Client: The target is a TRASH domain-containing protein from the Bacteroidota/Chlorobiota group: MEVKPLNTVCPVMGNEVDPEGPTIEYNGKVYGFCCPKCAGKFESDPEKYSKNLSEDGTKFLTEIK

The starting antibody Fv is: VH: EVQLVQSGAEVKKPGSSVKVSCKASGGSFRNDDISWVRQAPGQGLEWMGVIYLELDIDDYAQKFQGRVTITADESTSTAYMELSSLRSEDTAVYYCARGSDYYNNDALHYWGQGTLVTVSS VL: NFMLTQPHSVSESPGKTVTISCTRSSGSISKYYVQWYQQRPGSAPTTVIYRNDQRPSGVPDRFSGSIDSSSNSASLTISGLKTEDEADYYCQSILLGSLQLVFGGGTKLTVL

The two are predicted to dock like this:
């Protein structure tokens, strides 16, 4: 069964999600990523990176200074 | 403060190999990727490849696939780029450059001073 | 897989404003963040814009970035030009699904 991620924007770098890329489940949500590096970073600290997305996963929210 | 210090200039003959080192200080070596970018005289920047230690992954530009090897030694916080089968067109300044987890992006925020590699017969 | 095309050179007088374009050959410019680098003669590049329009700490606010979806391009704008801004400027983006970075061909800015 293929589960489509909710997000269209990568929670790590903010680029568009690669539809052929890996996914990770966290807190009942399935996340997609723009590259394998981003998936790995997310997996190591999903709470940190999940906060970078709007609730619907369509916007990258960070104003990291 | 984050710093990247590279090994000194080298003069090489065609057909040989070069290995340039890039010692990182400050920040976290394991958690930031290290890219290698070269610049031939009078030319633009050319991305060669990257290593990311935390996940033990690397990637290379197609142009260099098979000739370039990027490695790292975590115990010395040093990355290496080895380019084999050198040709005169490989004469360039070679930079190591580092992303920053603080910015969560693919920008290369920290750059080494560059290493001139000259390939001549 | 794609190219980023920049003008070869631009020039402008001190105190004025210049804009450097960066046009993406395929795929939408708006889907992938653009970074901009400054390289002064004899020096390594430095980041002046990341994530399309953000400035790293220490970069003056006279440097700004923008995206134009209709022309499929990014722009670096430098206002209040100073002679120290004379440098080469490169845009950069990523190749989807990889760790690969792509640089534009570079633009030489002359401040006359």
């Amino acid at each position: 069964m293929e589960v489509k991620p909710l997000n269209t924007v990568c929670p790590v770098m903010g680029n568009e999600v690669d539809p052929e890329g890996p996914t990770i489940e966290y807190n009942g949500k399935v996340y997609g990523f723009c590259c394998p590096k981003c998936a790995g970073k997310f997996e190591s600290d999903p709470e940190k990176y999940s906060k970078n997305l709007s609730e619907d996963g369509t916007k990258f929210l960070t104003e990291i200074k | 403060e984050v710093q990247l210090v590279q090994s000194g200039a080298e003069v090489k003959k065609p057909g040989s190999s070069v290995k340039v080192s890039c010692k990182a200080s400050g920040g976290s070596f394991r958690n930031d990727d290290i890219s290698w970018v070269r610049q031939a005289p009078g030319q633009g920047l050319e991305w060669m490849g990257v290593i990311y230690l935390e996940l033990d992954i690397d990637d290379y530009a197609q142009k260099f696939q098979g000739r370039v090897t990027i490695t790292a030694d975590e115990s010395t916080s040093t990355a290496y780029m080895e380019l084999s089968s050198l040709r005169s067109e490989d004469t360039a300044v070679y930079y190591c450059a580092r992303g920053s987890d603080y910015y969560n992006n693919d920008a290369l925020h920290y750059w080494g001073q560059g290493t001139l590699v000259t390939v001549s017969s | 897989n794609f190219m980023l095309t920049q003008p070869h050179s631009v020039s402008e007088s001190p105190g004025k404003t210049v804009t450097i374009s960066c046009t993406r050959s395929s795929g939408s410019i708006s889907k992938y963040y653009v970074q901009w680098y400054q390289q002064r003669p004899g020096s390594a590049p430095t980041t002046v814009i990341y994530r399309n329009d953000q400035r790293p700490s220490g970069v003056p606010d006279r440097f700004s970035g923008s995206i134009d979806s209709s022309s499929n391009s990014a722009s670096l704008t430098i206002s209040g030009l100073k002679t120290e801004d004379e440098a080469d400027y490169y845009c950069q983006s990523i190749l989807l699904g990889s760790l690969q970075l792509v640089f534009g061909g570079g633009t030489k800015l002359t401040v006359l």

Consultant: Every structure and binding outcome here is a computer prediction, not a measurement.

Client: Round one is VH N104D, numbering sequentially along each chain. The asparagine grazes target V12, M13, Y49 and N52. In what direction, if any, would this swap move binding?

Consultant: Upward, by prediction, so it enters the working design. The aspartate forms a salt bridge with target K41 and a hydrogen bond to Y49, while VH D101 gives up its links to target K48 and Y49. Negative charge probably suits this lysine-rich patch.

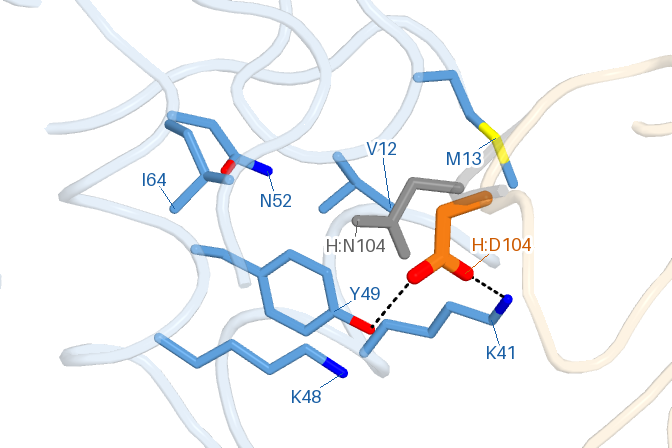
VH N104D (old side chain gray, new orange) among target residues (blue) including K41, K48 and Y49. In every panel, a dashed line is a polar contact in that particular model; the text goes by what most predictions agree on, which may be fewer bonds.

Client: VH N105 skims target M13, and VL S98 skims target C34, C35 and P36. Would VH N105P/VL S98N be a step backward?

Consultant: Yes, predicted binding worsens sharply, and both swaps are dropped. No reliable bound arrangement emerges. Proline may distort the loop, but either swap could be responsible.

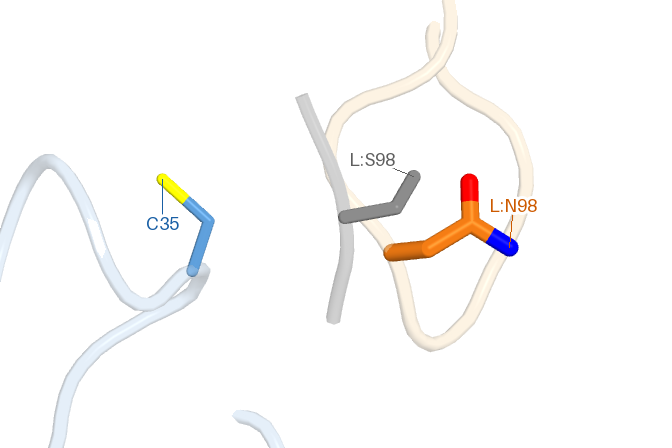
VL S98N near target C35, overlaid on the earlier design's pose.

Client: VH D106 hydrogen-bonds to target N15. VL Y33 rests against target M13, G14 and F60, with a backbone hydrogen bond to N15. Does VH D106Y/VL Y33H bind more tightly than the working design?

Consultant: No, far less tightly in the model, so neither stays. The pose is too uncertain for contacts to explain why.

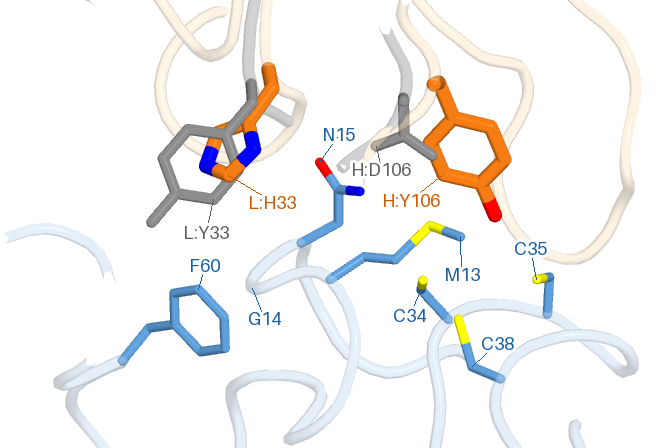
VH D106Y/VL Y33H with target M13, G14, N15 and F60.

Client: VL K31 meets target E16 through packing, a salt bridge and a backbone-to-backbone hydrogen bond. Which way, if any, would VL K31G move binding?

Consultant: Predicted binding stays put, and the working design keeps lysine. Glycine retains only the backbone bond, suggesting that the side chain adds little.

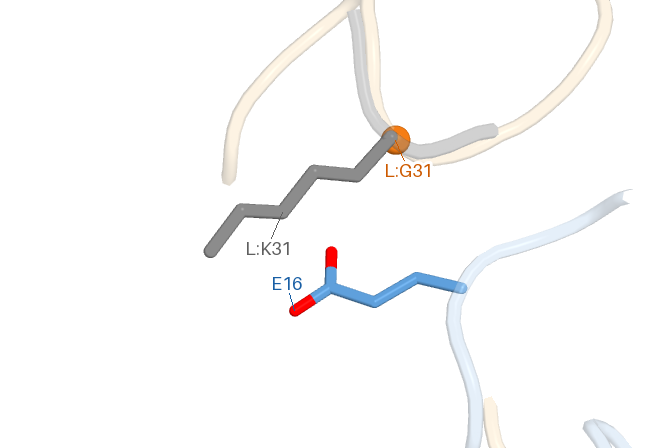
VL K31G beside target E16.

Client: VH Y52 lies against target K37 and K41, while VH D104 holds target K41 and Y49. Would VH Y52F/D104G set the binder back?

Consultant: Yes, computed binding worsens, and the pair is discarded. Phenylalanine keeps both lysine contacts, but glycine holds nothing. VH N31 and D32 pick up target K41, and VL Y33 loses target F60. Removing the aspartate is the likelier cause, though it is not isolated.

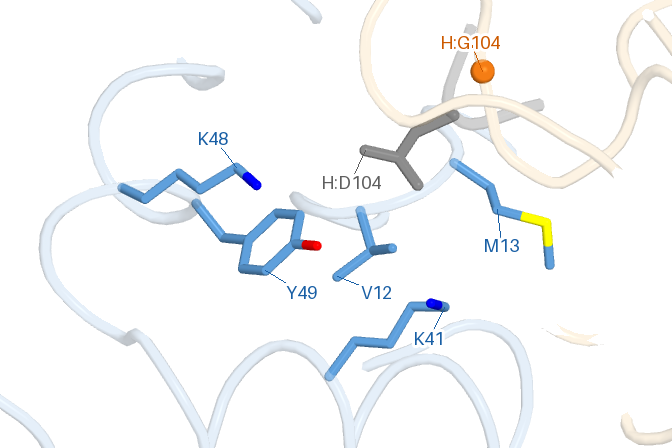
VH D104G with target K41, K48 and Y49.

Client: VH I57 touches target K37, and VL Y32 contacts and hydrogen-bonds to target E16. Does VH I57M/VL Y32F bind more tightly than the working design?

Consultant: Yes, more tightly by prediction, and both carry forward. Methionine reaches target P36 as well as K37. Phenylalanine loses the hydrogen bond but lies against target N15 and E16. Broader packing at either site may explain the gain.

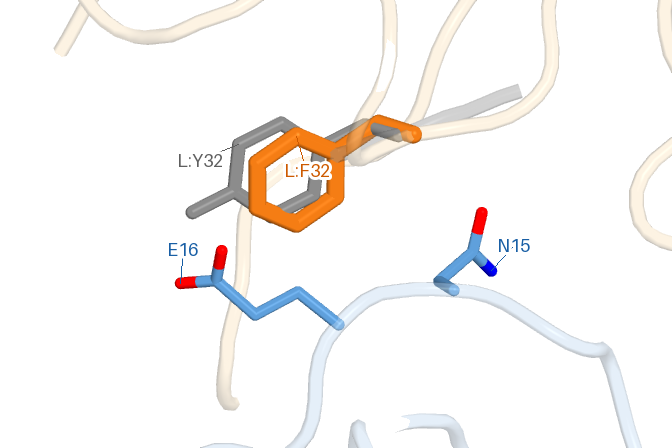
VL Y32F beside target N15 and E16.

Client: VL L99 leans on target K37. Where, if anywhere, would VL L99F take binding?

Consultant: Steeply downward in the model, so leucine stays. There is no dependable pose to inspect, but the ring may be too bulky here.

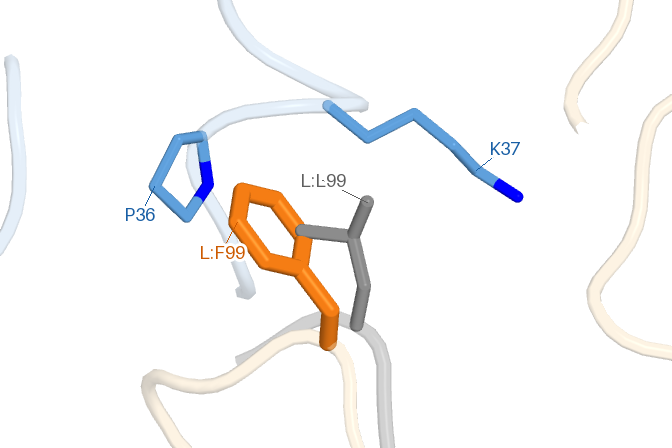
VL L99F near target P36 and K37.

Client: VH M57 contacts target P36 and K37, and VL Y33 covers target M13, G14 and F60. Would VH M57Y/VL Y33Q be a step backward?

Consultant: Yes, a large one for predicted binding, and neither is kept. The new tyrosine finds no lasting contact. Glutamine touches target G14 and N15 but loses M13 and F60. Lost nonpolar packing at both sites plausibly contributes.

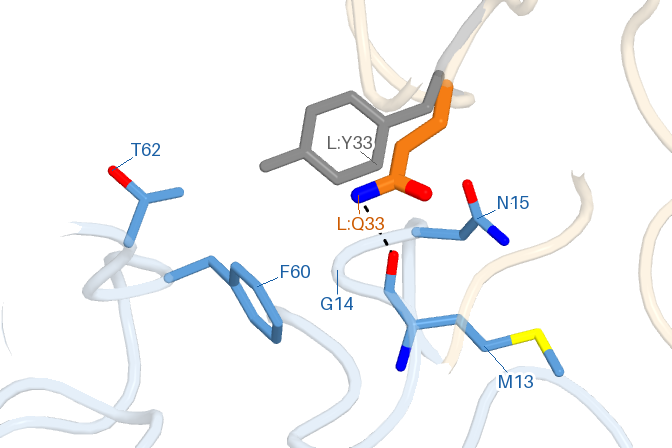
VL Y33Q with target M13, G14, N15 and F60.

Client: VL Y33 and R51 both touch target F60. Does VL Y33F/R51S bind more tightly than the working design?

Consultant: No, less tightly as modelled, so both are dropped. Phenylalanine preserves the tyrosine's contacts, whereas serine loses hold of the target. That points toward the missing arginine, although a role for the tyrosine hydroxyl cannot be excluded.

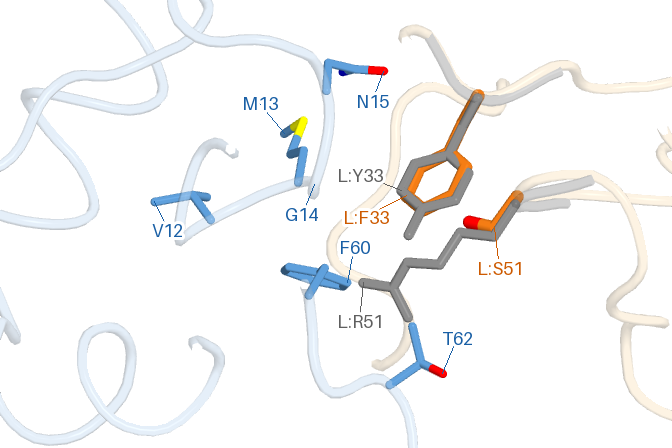
VL Y33F/R51S with target M13, G14, N15 and F60.

Client: VL I94 rests against target N15, next to the patch under VL Y33. In what direction, if any, would VL Y33S/I94E move binding?

Consultant: Far downward, by prediction, and the working design stands. Glutamate hydrogen-bonds to target N15, but serine keeps only the backbone bond there. Among other shifts, VH D104 loses its salt bridge to target K41. Polar contacts seem a poor replacement for the packing.

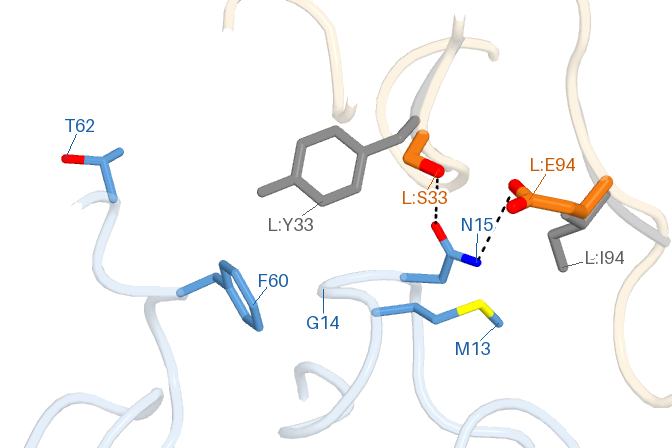
VL Y33S/I94E with target M13, G14, N15 and F60.

Client: Would VL Y33E alone, replacing the ring over target M13, G14 and F60, be a step backward?

Consultant: Yes, expected binding worsens greatly, so tyrosine stays. Glutamate keeps target M13 and the backbone bond to N15, but loses G14 and F60. This single swap suggests that the largely nonpolar patch prefers a ring to a charge.

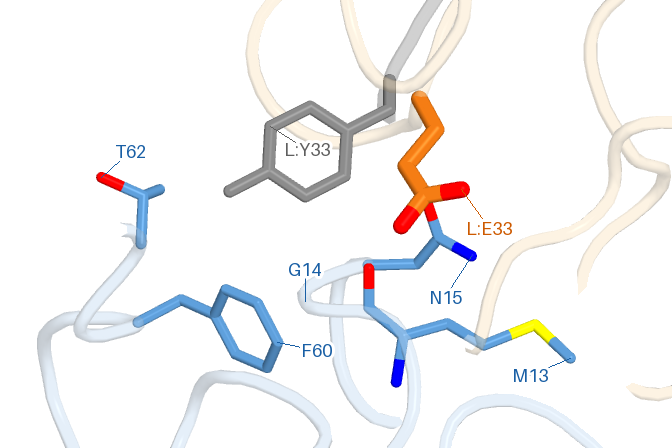
VL Y33E with target M13, G14, N15 and F60.

Client: VH Y102 brushes target K65, and VL L96 sits against target D18 and C34. Does VH Y102E/VL L96R bind more tightly than the working design?

Consultant: Yes, more tightly in the model, and both are adopted. Arginine gives up target C34 but stays against D18 and forms a salt bridge with E16. Glutamate still only brushes target K65. Positive charge beside two acidic residues is an appealing explanation, though neither swap is tested alone.

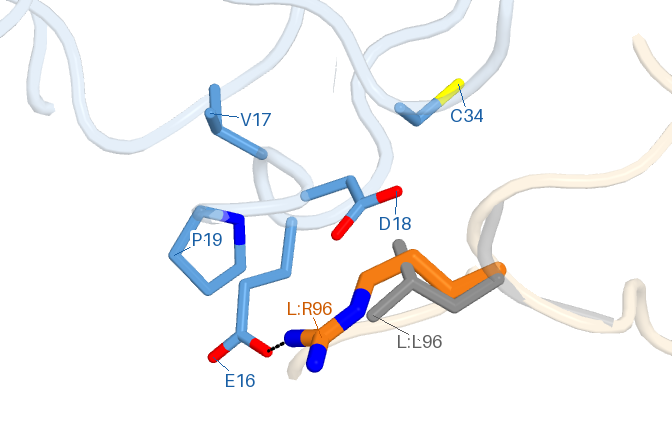
VL L96R with target E16, D18 and C34.

Client: VH E102 has that faint contact with target K65, and VH D106 bonds to target N15. Which way, if any, would VH E102V/D106Y move binding?

Consultant: Sharply downward, as computed, so neither survives. Valine makes no stable contact, and tyrosine trades the hydrogen bond for packing against target M13. Losing the small polar partner for N15 may be part of the cost.

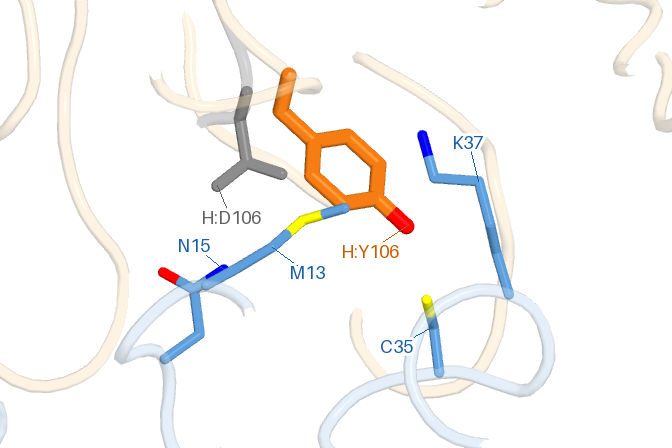
VH D106Y with target M13, N15, C35 and K37.

Client: VH N105 only skims target M13. Would VH N105L set the binder back?

Consultant: Yes, predicted binding is much weaker, and asparagine remains. Leucine actually packs against target M13 and K41, so the contacts do not explain the loss.

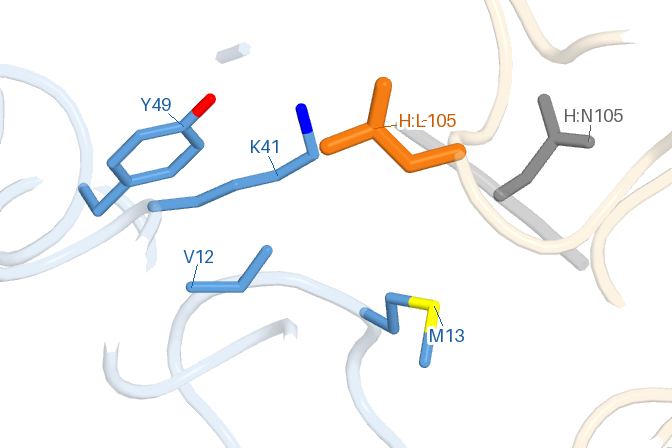
VH N105L with target V12, M13, K41 and Y49.

Client: VH Y52 spans target K37 and K41, and VL R96 engages target E16 and D18. Does VH Y52V/VL R96L bind more tightly than the working design?

Consultant: No, far less tightly by prediction, so both are rejected. Valine reaches only target K37, and leucine regains target C34 but loses the E16 salt bridge. Either loss could matter.

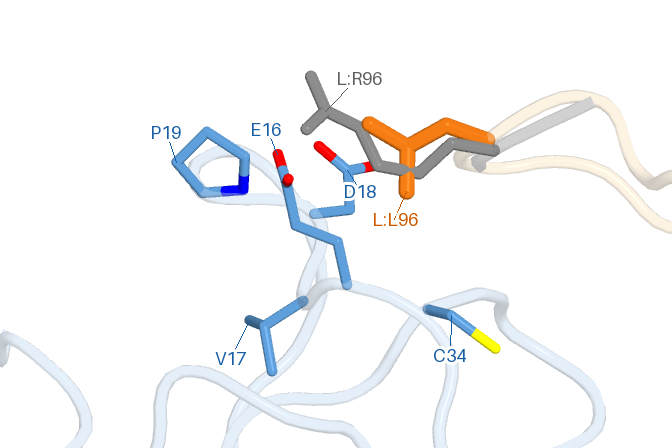
VL R96L with target E16, D18 and C34.

Client: Where, if anywhere, would VH D106F take binding, replacing the aspartate bonded to target N15?

Consultant: Downward in the model, so aspartate stays. Phenylalanine contacts target M13, C35 and C38, but its ring cannot supply that hydrogen bond. The added packing apparently does not compensate.

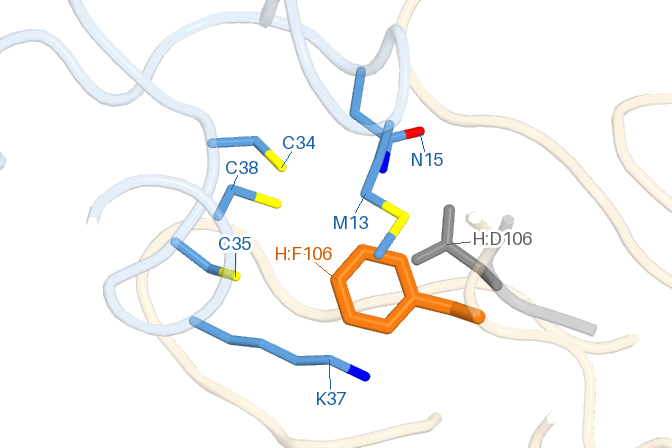
VH D106F with target M13, N15, C35 and C38.

Client: VL Y33 covers target M13, G14 and F60, and VL R96 pairs with target E16. Would VL Y33N/R96P be a step backward?

Consultant: Yes, predicted binding falls a long way, and neither is kept. Asparagine hydrogen-bonds to target N15 and the M13 backbone but loses the ring's packing. Proline makes no lasting contact, and VL G97 loses its backbone bond to target C34, perhaps because proline reshapes the loop.

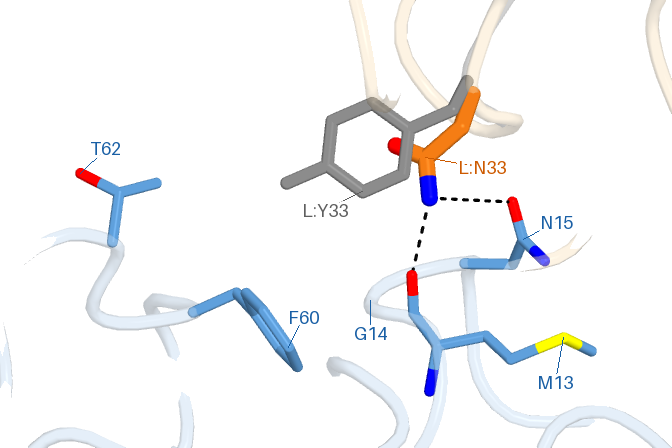
VL Y33N with target M13, G14, N15 and F60.

Client: Which design comes out best overall?

Consultant: The one carrying VH I57M/Y102E/N104D and VL Y32F/L96R. It is predicted to bind far better than the start, with moderate confidence in the modelled interface. Its sequence is: VH: EVQLVQSGAEVKKPGSSVKVSCKASGGSFRNDDISWVRQAPGQGLEWMGVIYLELDMDDYAQKFQGRVTITADESTSTAYMELSSLRSEDTAVYYCARGSDEYDNDALHYWGQGTLVTVSS VL: NFMLTQPHSVSESPGKTVTISCTRSSGSISKFYVQWYQQRPGSAPTTVIYRNDQRPSGVPDRFSGSIDSSSNSASLTISGLKTEDEADYYCQSILRGSLQLVFGGGTKLTVL

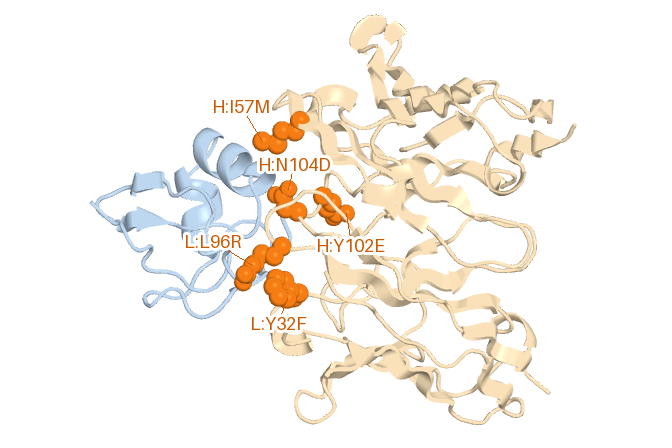
The final complex, with the target pale blue, the binder pale orange and side chains differing from the start as orange spheres.

Client: What does this target want from a binder?

Consultant: The predictions favor matched charges: acidic VH D33 at target K37, acidic VH D104 at target K41 and K48, and basic VL R96 at target E16. They also favor an aromatic ring at VL 33 over target M13, G14 and F60, with VL R51 alongside. VH Y52, L55 and M57 and VL L99 pack around target K37. Target N15 takes a hydrogen bond from VH D106 and nonpolar contact from VL F32 and I94, while VL K31 and G97 supply backbone bonds.

The predictions argue against small or polar replacements for VL Y33, aromatic rings at VH 106, phenylalanine at VL 99 and leucine at VH 105. Both proline-containing pairs also fare poorly. Extra contact alone does not reliably improve predicted binding.